Interviewer: How does the starting design, a 90-residue minibinder, sit on its target, the PTS system cellobiose-specific IIA component from the Terrabacteria group?

Target: MTNQRIEHSMKILLLAGDARAKCMEALSAISNQEIDYAKKLLNEAQEIITNAHKVQTEIIQEEICKEYNEYSLLFSHAQDTLMTICSEINIAKQLIKIFTQYNQRLCELEKVHI

Starting design: SREEEQLAILRGVVRYLIRDIRDKEDVLLILREAIAYLGADKVQRVVDEEKAKVRAAGNPALVAQVDYIPEAVPKVGPEVAAERRRRGLQ

Predicted starting complex, target first:
Amino acid sequence: MTNQRIEHSMKILLLAGDARAKCMEALSAISNQEIDYAKKLLNEAQEIITNAHKVQTEIIQEEICKEYNEYSLLFSHAQDTLMTICSEINIAKQLIKIFTQYNQRLCELEKVHI
Amino acid sequence: SREEEQLAILRGVVRYLIRDIRDKEDVLLILREAIAYLGADKVQRVVDEEKAKVRAAGNPALVAQVDYIPEAVPKVGPEVAAERRRRGLQ
Repeated sequence: MTNQRIEHSMKILLLAGDARAKCMEALSAISNQEIDYAKKLLNEAQEIITNAHKVQTEIIQEEICKEYNEYSLLFSHAQDTLMTICSEINIAKQLIKIFTQYNQRLCELEKVHI
Repeated sequence: SREEEQLAILRGVVRYLIRDIRDKEDVLLILREAIAYLGADKVQRVVDEEKAKVRAAGNPALVAQVDYIPEAVPKVGPEVAAERRRRGLQ
């Protein structure tokens, strides 16, 4: 395992973690009814994920120099982490749509009962 | 510098461990790989520094999660790194 492969795998982990932090902040913003801010944070998280995918692609393109002993434990974990956080971001985007729809319906009901 | 870049990556990984991982086996796996990357002394220093930053910031959820990171990095870190190099070269 080369130091470059270890370094790139760790870089994926740090980027995935930073993207997840943005995603969690976006969910908190939804609970505070700051929907536009939540969307902005999810877009920032997506940009970080795009950068993490570029690093992943660099590792895959280096397959020619692969070592097969102990070669993939860290990289496999990094890939799994990245995919999990991608899924979480996609779910958060859907949660915004769902909550926006229901919040709009709640506001209409409140107007009828004023 | 190259060392500053490597330390920045390590700091980011430790932040990831504090924020996102709760399985102690996964924490130990990643710490052992970090030790193979930069050595136990640098990993211990960065872990201590990042834990201190989280405690100083005072976010209760993150402070509670700091306890999932060992106070001492794995005692077999340099030994594990040497064994992995032996197996990878053999």

Designer: Its first two helices lie against a helical face of the target. Binder Ile9, Val13 and Tyr37 gather around target Met10, while binder Tyr16 hydrogen-bonds to target His77 and Thr81. Salt bridges join binder Arg2 to target Glu7, binder Arg15 and Arg19 to target Asp18, and binder Asp20 to target Arg20. These structures and all binding effects are computed, not measured, and may be mistaken.

Interviewer: We compare each design with the reference, the best so far, which is initially the starting design. What does Val13Tyr/Ala34Ile do, in binder helices 1 and 2?

Designer: It scores far below the reference. Val13 rests against target Met10 and Ala34 grazes it, but the edited binder has no reliable placement. The larger side chains may crowd the methionine.

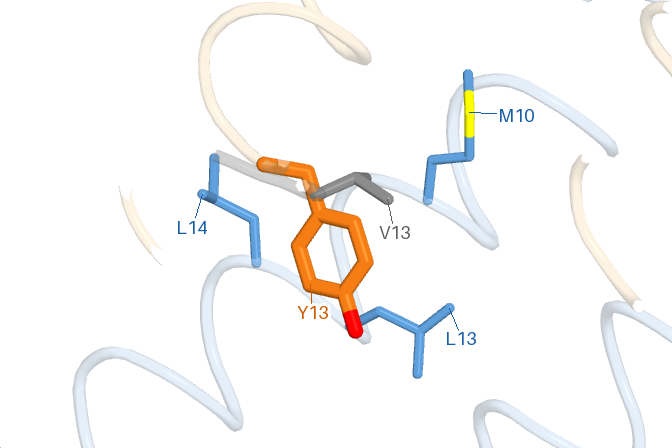
Val13Tyr is shown near target Met10, Leu13 and Leu14, with the old side chain gray, the new one orange and target residues blue. Dashes in these pictures mark polar contacts in a single prediction; the text follows the consensus of the predictions, so the two can differ.

Interviewer: And Glu33Lys/Ala34Arg, both in helix 2?

Designer: That ranks far worse. Glu33 originally leans on target Leu74, and the new contacts are too uncertain to read. Two long, positive side chains may suit the nonpolar surface around target Met10 and Leu74 poorly.

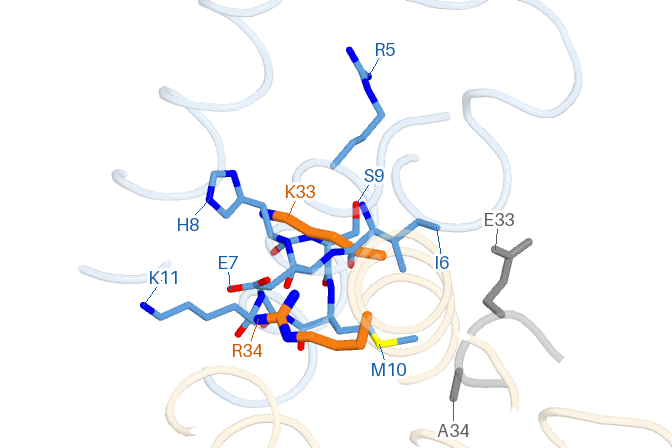
Glu33Lys/Ala34Arg is laid onto the earlier pose, near target Ile6, Glu7 and Met10.

Interviewer: What about Tyr16Leu/Asp20Gln, in helix 1 and the following loop?

Designer: The pair is predicted to destabilize the complex greatly, and no trustworthy pose emerges. Leucine cannot make tyrosine's hydrogen bonds to target His77 and Thr81, and neutral glutamine cannot form the salt bridge to target Arg20. Either loss could matter.

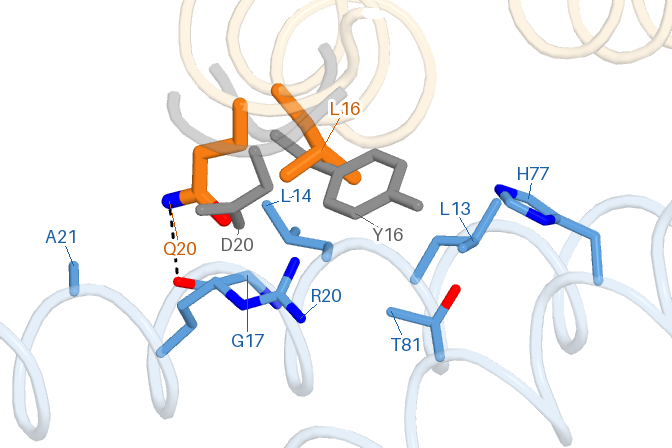
Tyr16Leu/Asp20Gln appears with target Leu13, Arg20, His77 and Thr81.

Interviewer: How does Arg19Gln/Gly88Glu fare, in helix 1 and the binder's tail?

Designer: It ranks worse. Glutamine gives up the salt bridge to target Asp18, while position 88 has no lasting contact either way. The binder shifts, gaining contacts at target His77 but losing Tyr16's hydrogen bond to target Thr81. The losses plausibly outweigh the gains.

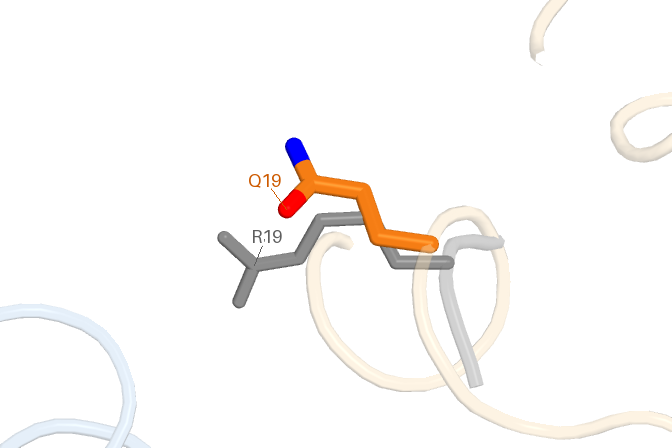
Arg19Gln is shown with the old binder laid onto the new pose and no target residue close enough to draw.

Interviewer: What happens with Ala36Glu/Gly88Pro, in helix 2 and the tail?

Designer: This design scores above the reference and replaces it, so both edits carry forward. Glu36 reaches target Ile6, which alanine does not, presumably using the nonpolar stem of its side chain. Pro88 makes no lasting contact, though it might stiffen the tail, and binder Ile30 loses target His77. Neither edit can take the credit alone.

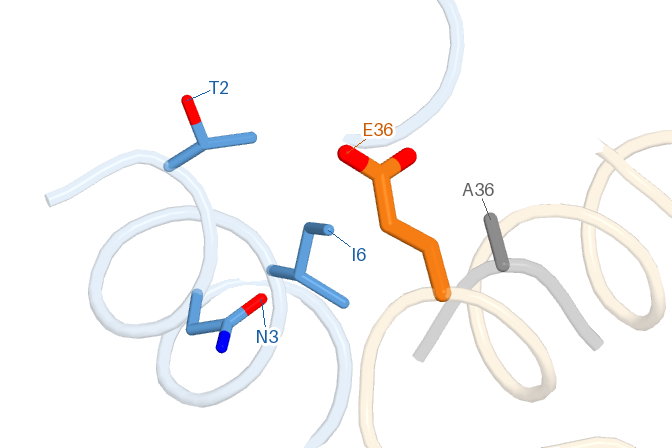
Ala36Glu is shown beside target Thr2, Asn3 and Ile6.

Interviewer: And changing two aromatic rings, with Tyr16His/Tyr37Phe?

Designer: That scores below the new reference. His16 keeps the hydrogen bond to target His77 but not the one to Thr81. Phe37 adds contact with target Asn3 but lacks the hydroxyl that bonds to Glu7. The pose also shifts, breaking binder Arg19's salt bridge, so lost polar contacts may explain the drop.

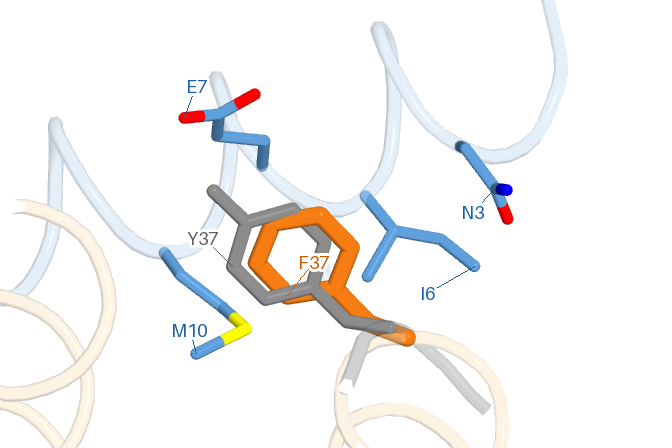
Tyr37Phe appears among target Asn3, Ile6, Glu7 and Met10.

Interviewer: What about Arg2Val/Arg85Lys, near opposite ends of the chain?

Designer: It ranks far worse. Valine cannot replace Arg2's salt bridge to target Glu7, Lys85 in helix 5 loses a glancing contact with target Glu70, and the binder shifts. The salt bridge seems the likelier cause, although the edits are not separated.

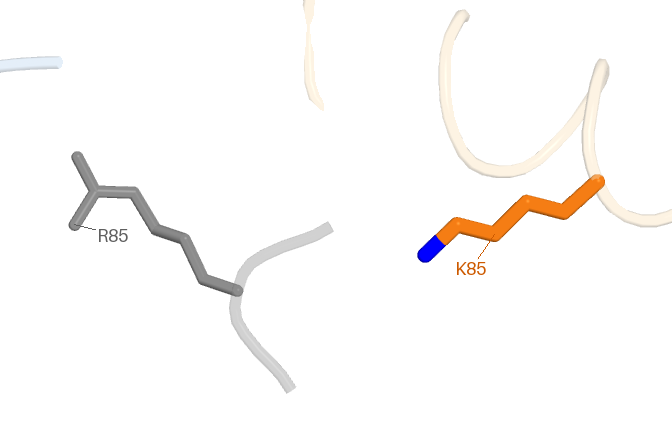
Arg85Lys is shown with the old binder laid onto the new pose and no target residue near enough to draw.

Interviewer: How does Arg15Tyr/Glu33Val compare, with one edit in each contacting helix?

Designer: It is predicted to destabilize the complex. The binder adopts a different pose, with Tyr15 offering no replacement for the salt bridge to target Asp18, and position 33 meeting target Met10 instead of Leu74. A new hydrophobic contact apparently need not mean a better overall fit.

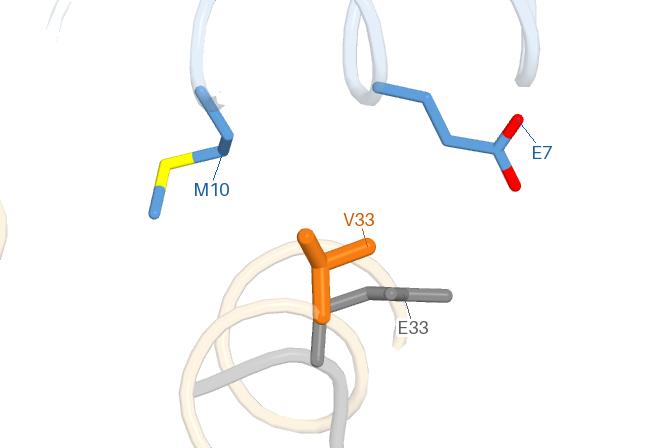
Glu33Val is shown near target Glu7 and Met10, with the old binder laid onto the new pose.

Interviewer: And Ile9Arg/Glu33Trp, in the same two helices?

Designer: The design scores far below the reference and cannot be placed with confidence. Ile9 normally nestles among target Glu7, Met10, Lys11 and Leu14. Arginine there would bring a charge close to the methionine and leucine, which may be costly, though tryptophan's share is unclear.

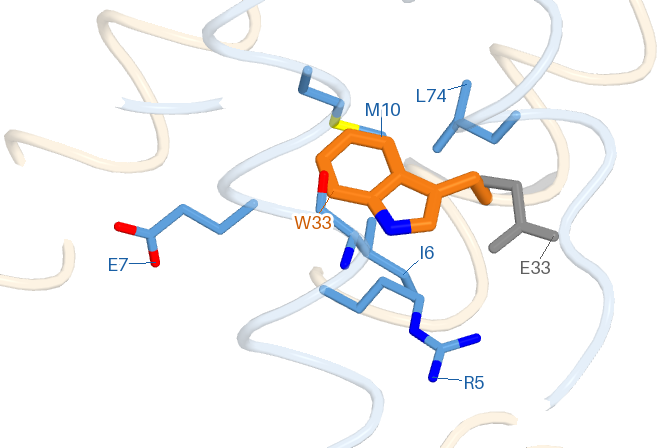
Glu33Trp is laid onto the earlier pose, near target Ile6, Met10 and Leu74.

Interviewer: What does Gly12Ser/Glu36Met do, again in helices 1 and 2?

Designer: It ranks far worse, with no dependable pose. Gly12 just brushes target Leu14, so there may be little room for serine. Methionine removes the charge from the side chain beside target Ile6. The contacts do not settle which matters.

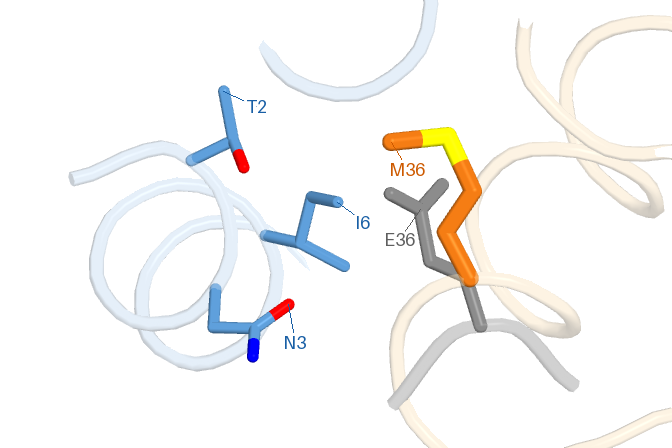
Glu36Met appears beside target Thr2, Asn3 and Ile6.

Interviewer: What about Ile30Val/Glu33Lys, a turn apart in helix 2?

Designer: That scores below the reference. Ile30 and Glu33 together cover target Leu13 and Leu74, whereas in a different pose Val30 meets target Ile6 and Lys33 forms a salt bridge with target Glu7. The new charge pair seems not to repay the lost packing.

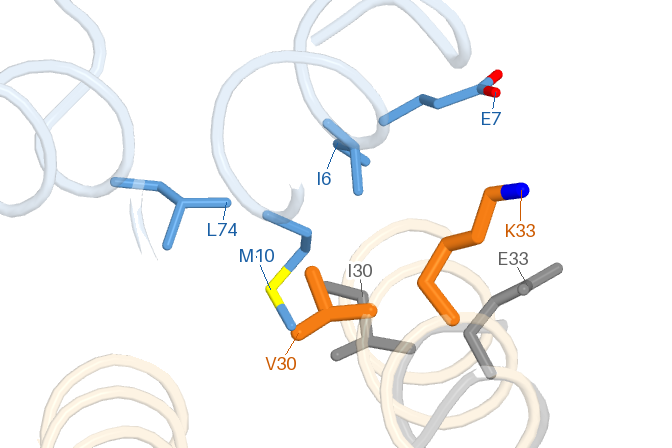
Ile30Val/Glu33Lys is shown with target Ile6, Glu7, Met10 and Leu74, the old binder laid onto the new pose.

Interviewer: And Asp20Glu/Leu29Ile, in the loop and helix 2?

Designer: It ranks worse. Glu20 still pairs with target Arg20, and Ile29 still touches target Leu73. However, the binder shifts, its Ile9 loses target Glu7 and Leu14, and its Arg19 loses the bridge to target Asp18. Even conservative edits can apparently disturb distant contacts.

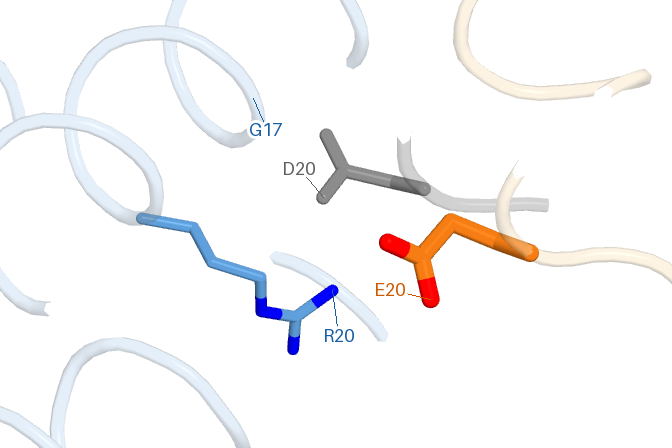
Asp20Glu is shown near target Gly17 and Arg20.

Interviewer: How does Asp20Ser/Glu33Trp fare?

Designer: It comes out about level, so the reference stays. Serine loses the salt bridge to target Arg20, and binder Arg19 loses its bridge too, while tryptophan spreads across target Ile6, Glu70 and Leu74. Added packing may offset those losses. Since Trp33 is tolerated here, Ile9Arg looks the likelier problem in the earlier pairing.

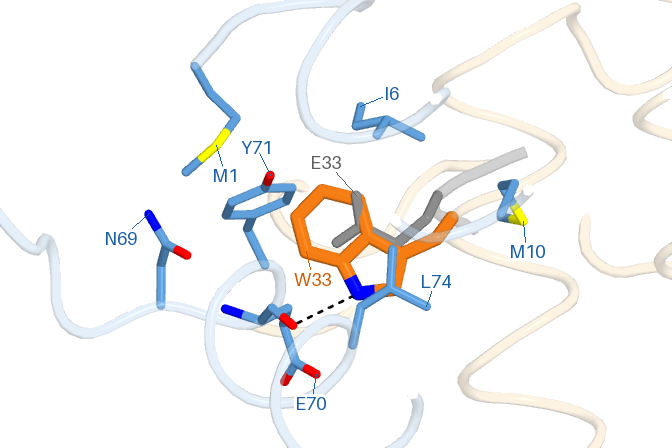
Glu33Trp appears with target Ile6, Met10, Glu70 and Leu74.

Interviewer: What happens with Leu10Phe/Tyr16His, both in helix 1?

Designer: The pair is predicted to stabilize the complex, and this design becomes the reference. Phe10 gains only a light touch on target Met10. As the binder shifts, position 16 leaves target His77 and Thr81 to lie against Leu14, Gly17 and Asp18, hydrogen-bonding to the Asp18 side chain and the backbone of Leu14 and Asp18. Binder Val13 gains target Leu13 and Leu14, although both salt bridges to Asp18 go. His16 also appears in a worse design, so its value seems to depend on the accompanying edit.

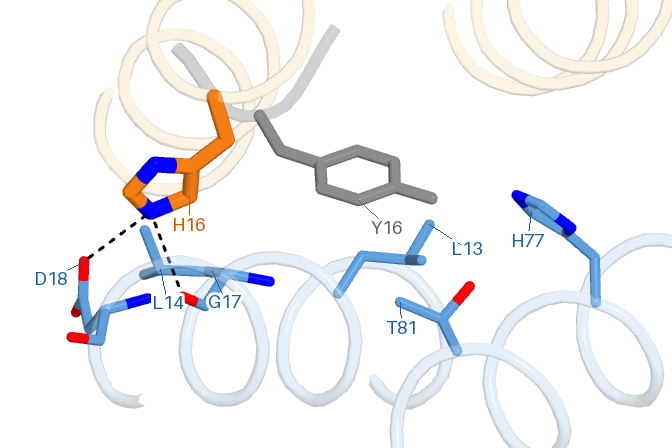
Tyr16His is shown among target Leu14, Gly17, Asp18, His77 and Thr81.

Interviewer: And Tyr37Trp/Arg55Lys, in helices 2 and 3?

Designer: It ranks better, and both edits join the reference. Trp37 keeps tyrosine's contacts with target Ile6, Glu7 and Met10 and extends to Asn3. Binder Gln6 now hydrogen-bonds to target Glu7. Position 55 has no lasting contact before or after, so the broader ring is the likelier, though unproven, explanation.

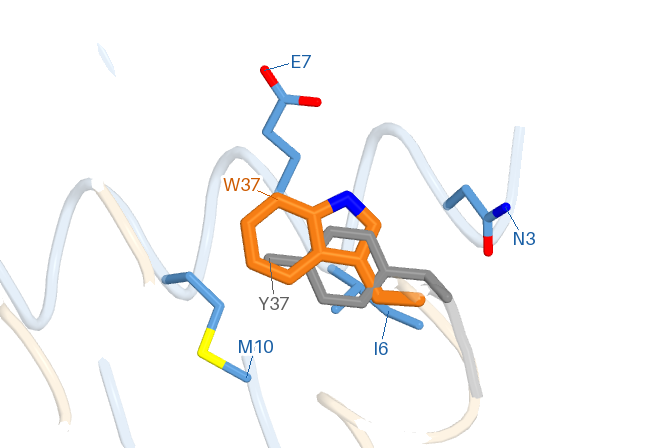
Tyr37Trp appears with target Asn3, Ile6, Glu7 and Met10.

Interviewer: What does Arg19Pro/Glu33Gly do, in helices 1 and 2?

Designer: It scores below the reference. Proline loses arginine's hydrogen bond to the backbone of target Gly17, and glycine only skims target Leu74, where glutamate rests. Binder His16 also loses its bond to the target Leu14 backbone. Both new residues tend to weaken helices, which may add to the cost.

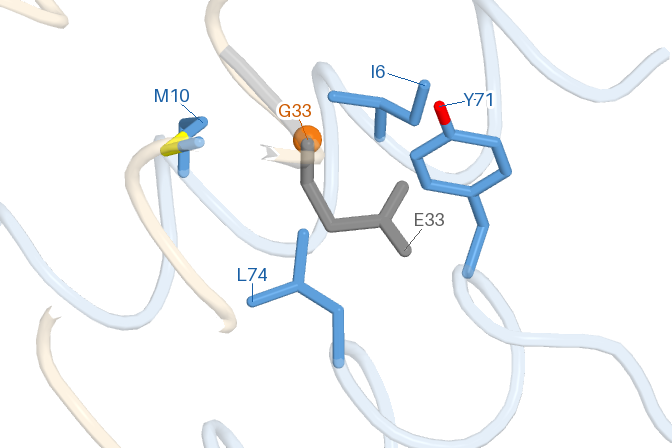
Glu33Gly is shown near target Ile6, Met10, Tyr71 and Leu74.

Interviewer: Which design is best overall?

Designer: The one carrying Leu10Phe/Tyr16His/Ala36Glu/Tyr37Trp/Arg55Lys/Gly88Pro. It ranks far better than the start, and its interface is predicted with confidence.

Final design: SREEEQLAIFRGVVRHLIRDIRDKEDVLLILREAIEWLGADKVQRVVDEEKAKVKAAGNPALVAQVDYIPEAVPKVGPEVAAERRRRPLQ

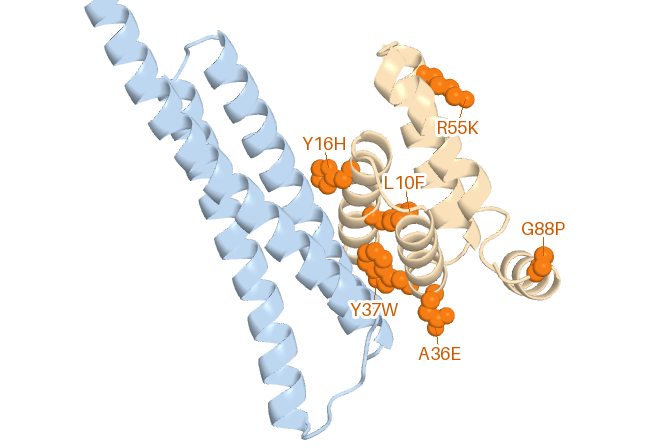
The whole final complex is shown with the target pale blue, the binder pale orange and side chains that differ from the start as orange spheres.

Interviewer: So what does this target want from a binder?

Designer: The predictions favor nonpolar cover for target Met10, Leu13 and Leu14, supplied by binder Ile9, Val13 and Ile30. They also favor a broad aromatic ring at binder position 37, with Glu36 beside it on target Ile6, and a side chain at 33 that reaches target Leu74. Around that core, the preferred polar pairs are binder Arg2 and Gln6 with target Glu7, binder Arg19 with the target Gly17 backbone, and binder Asp20 with target Arg20. Binder His16, when accompanied by Phe10, supplies hydrogen bonds around target Asp18.

The predictions disfavor designs with a charge at binder position 9, bulk at 13 and 34, lysine at 33, no arginine at 2, or new helix-breaking residues at the interface. Because the edits come in pairs, each single-position preference remains an inference.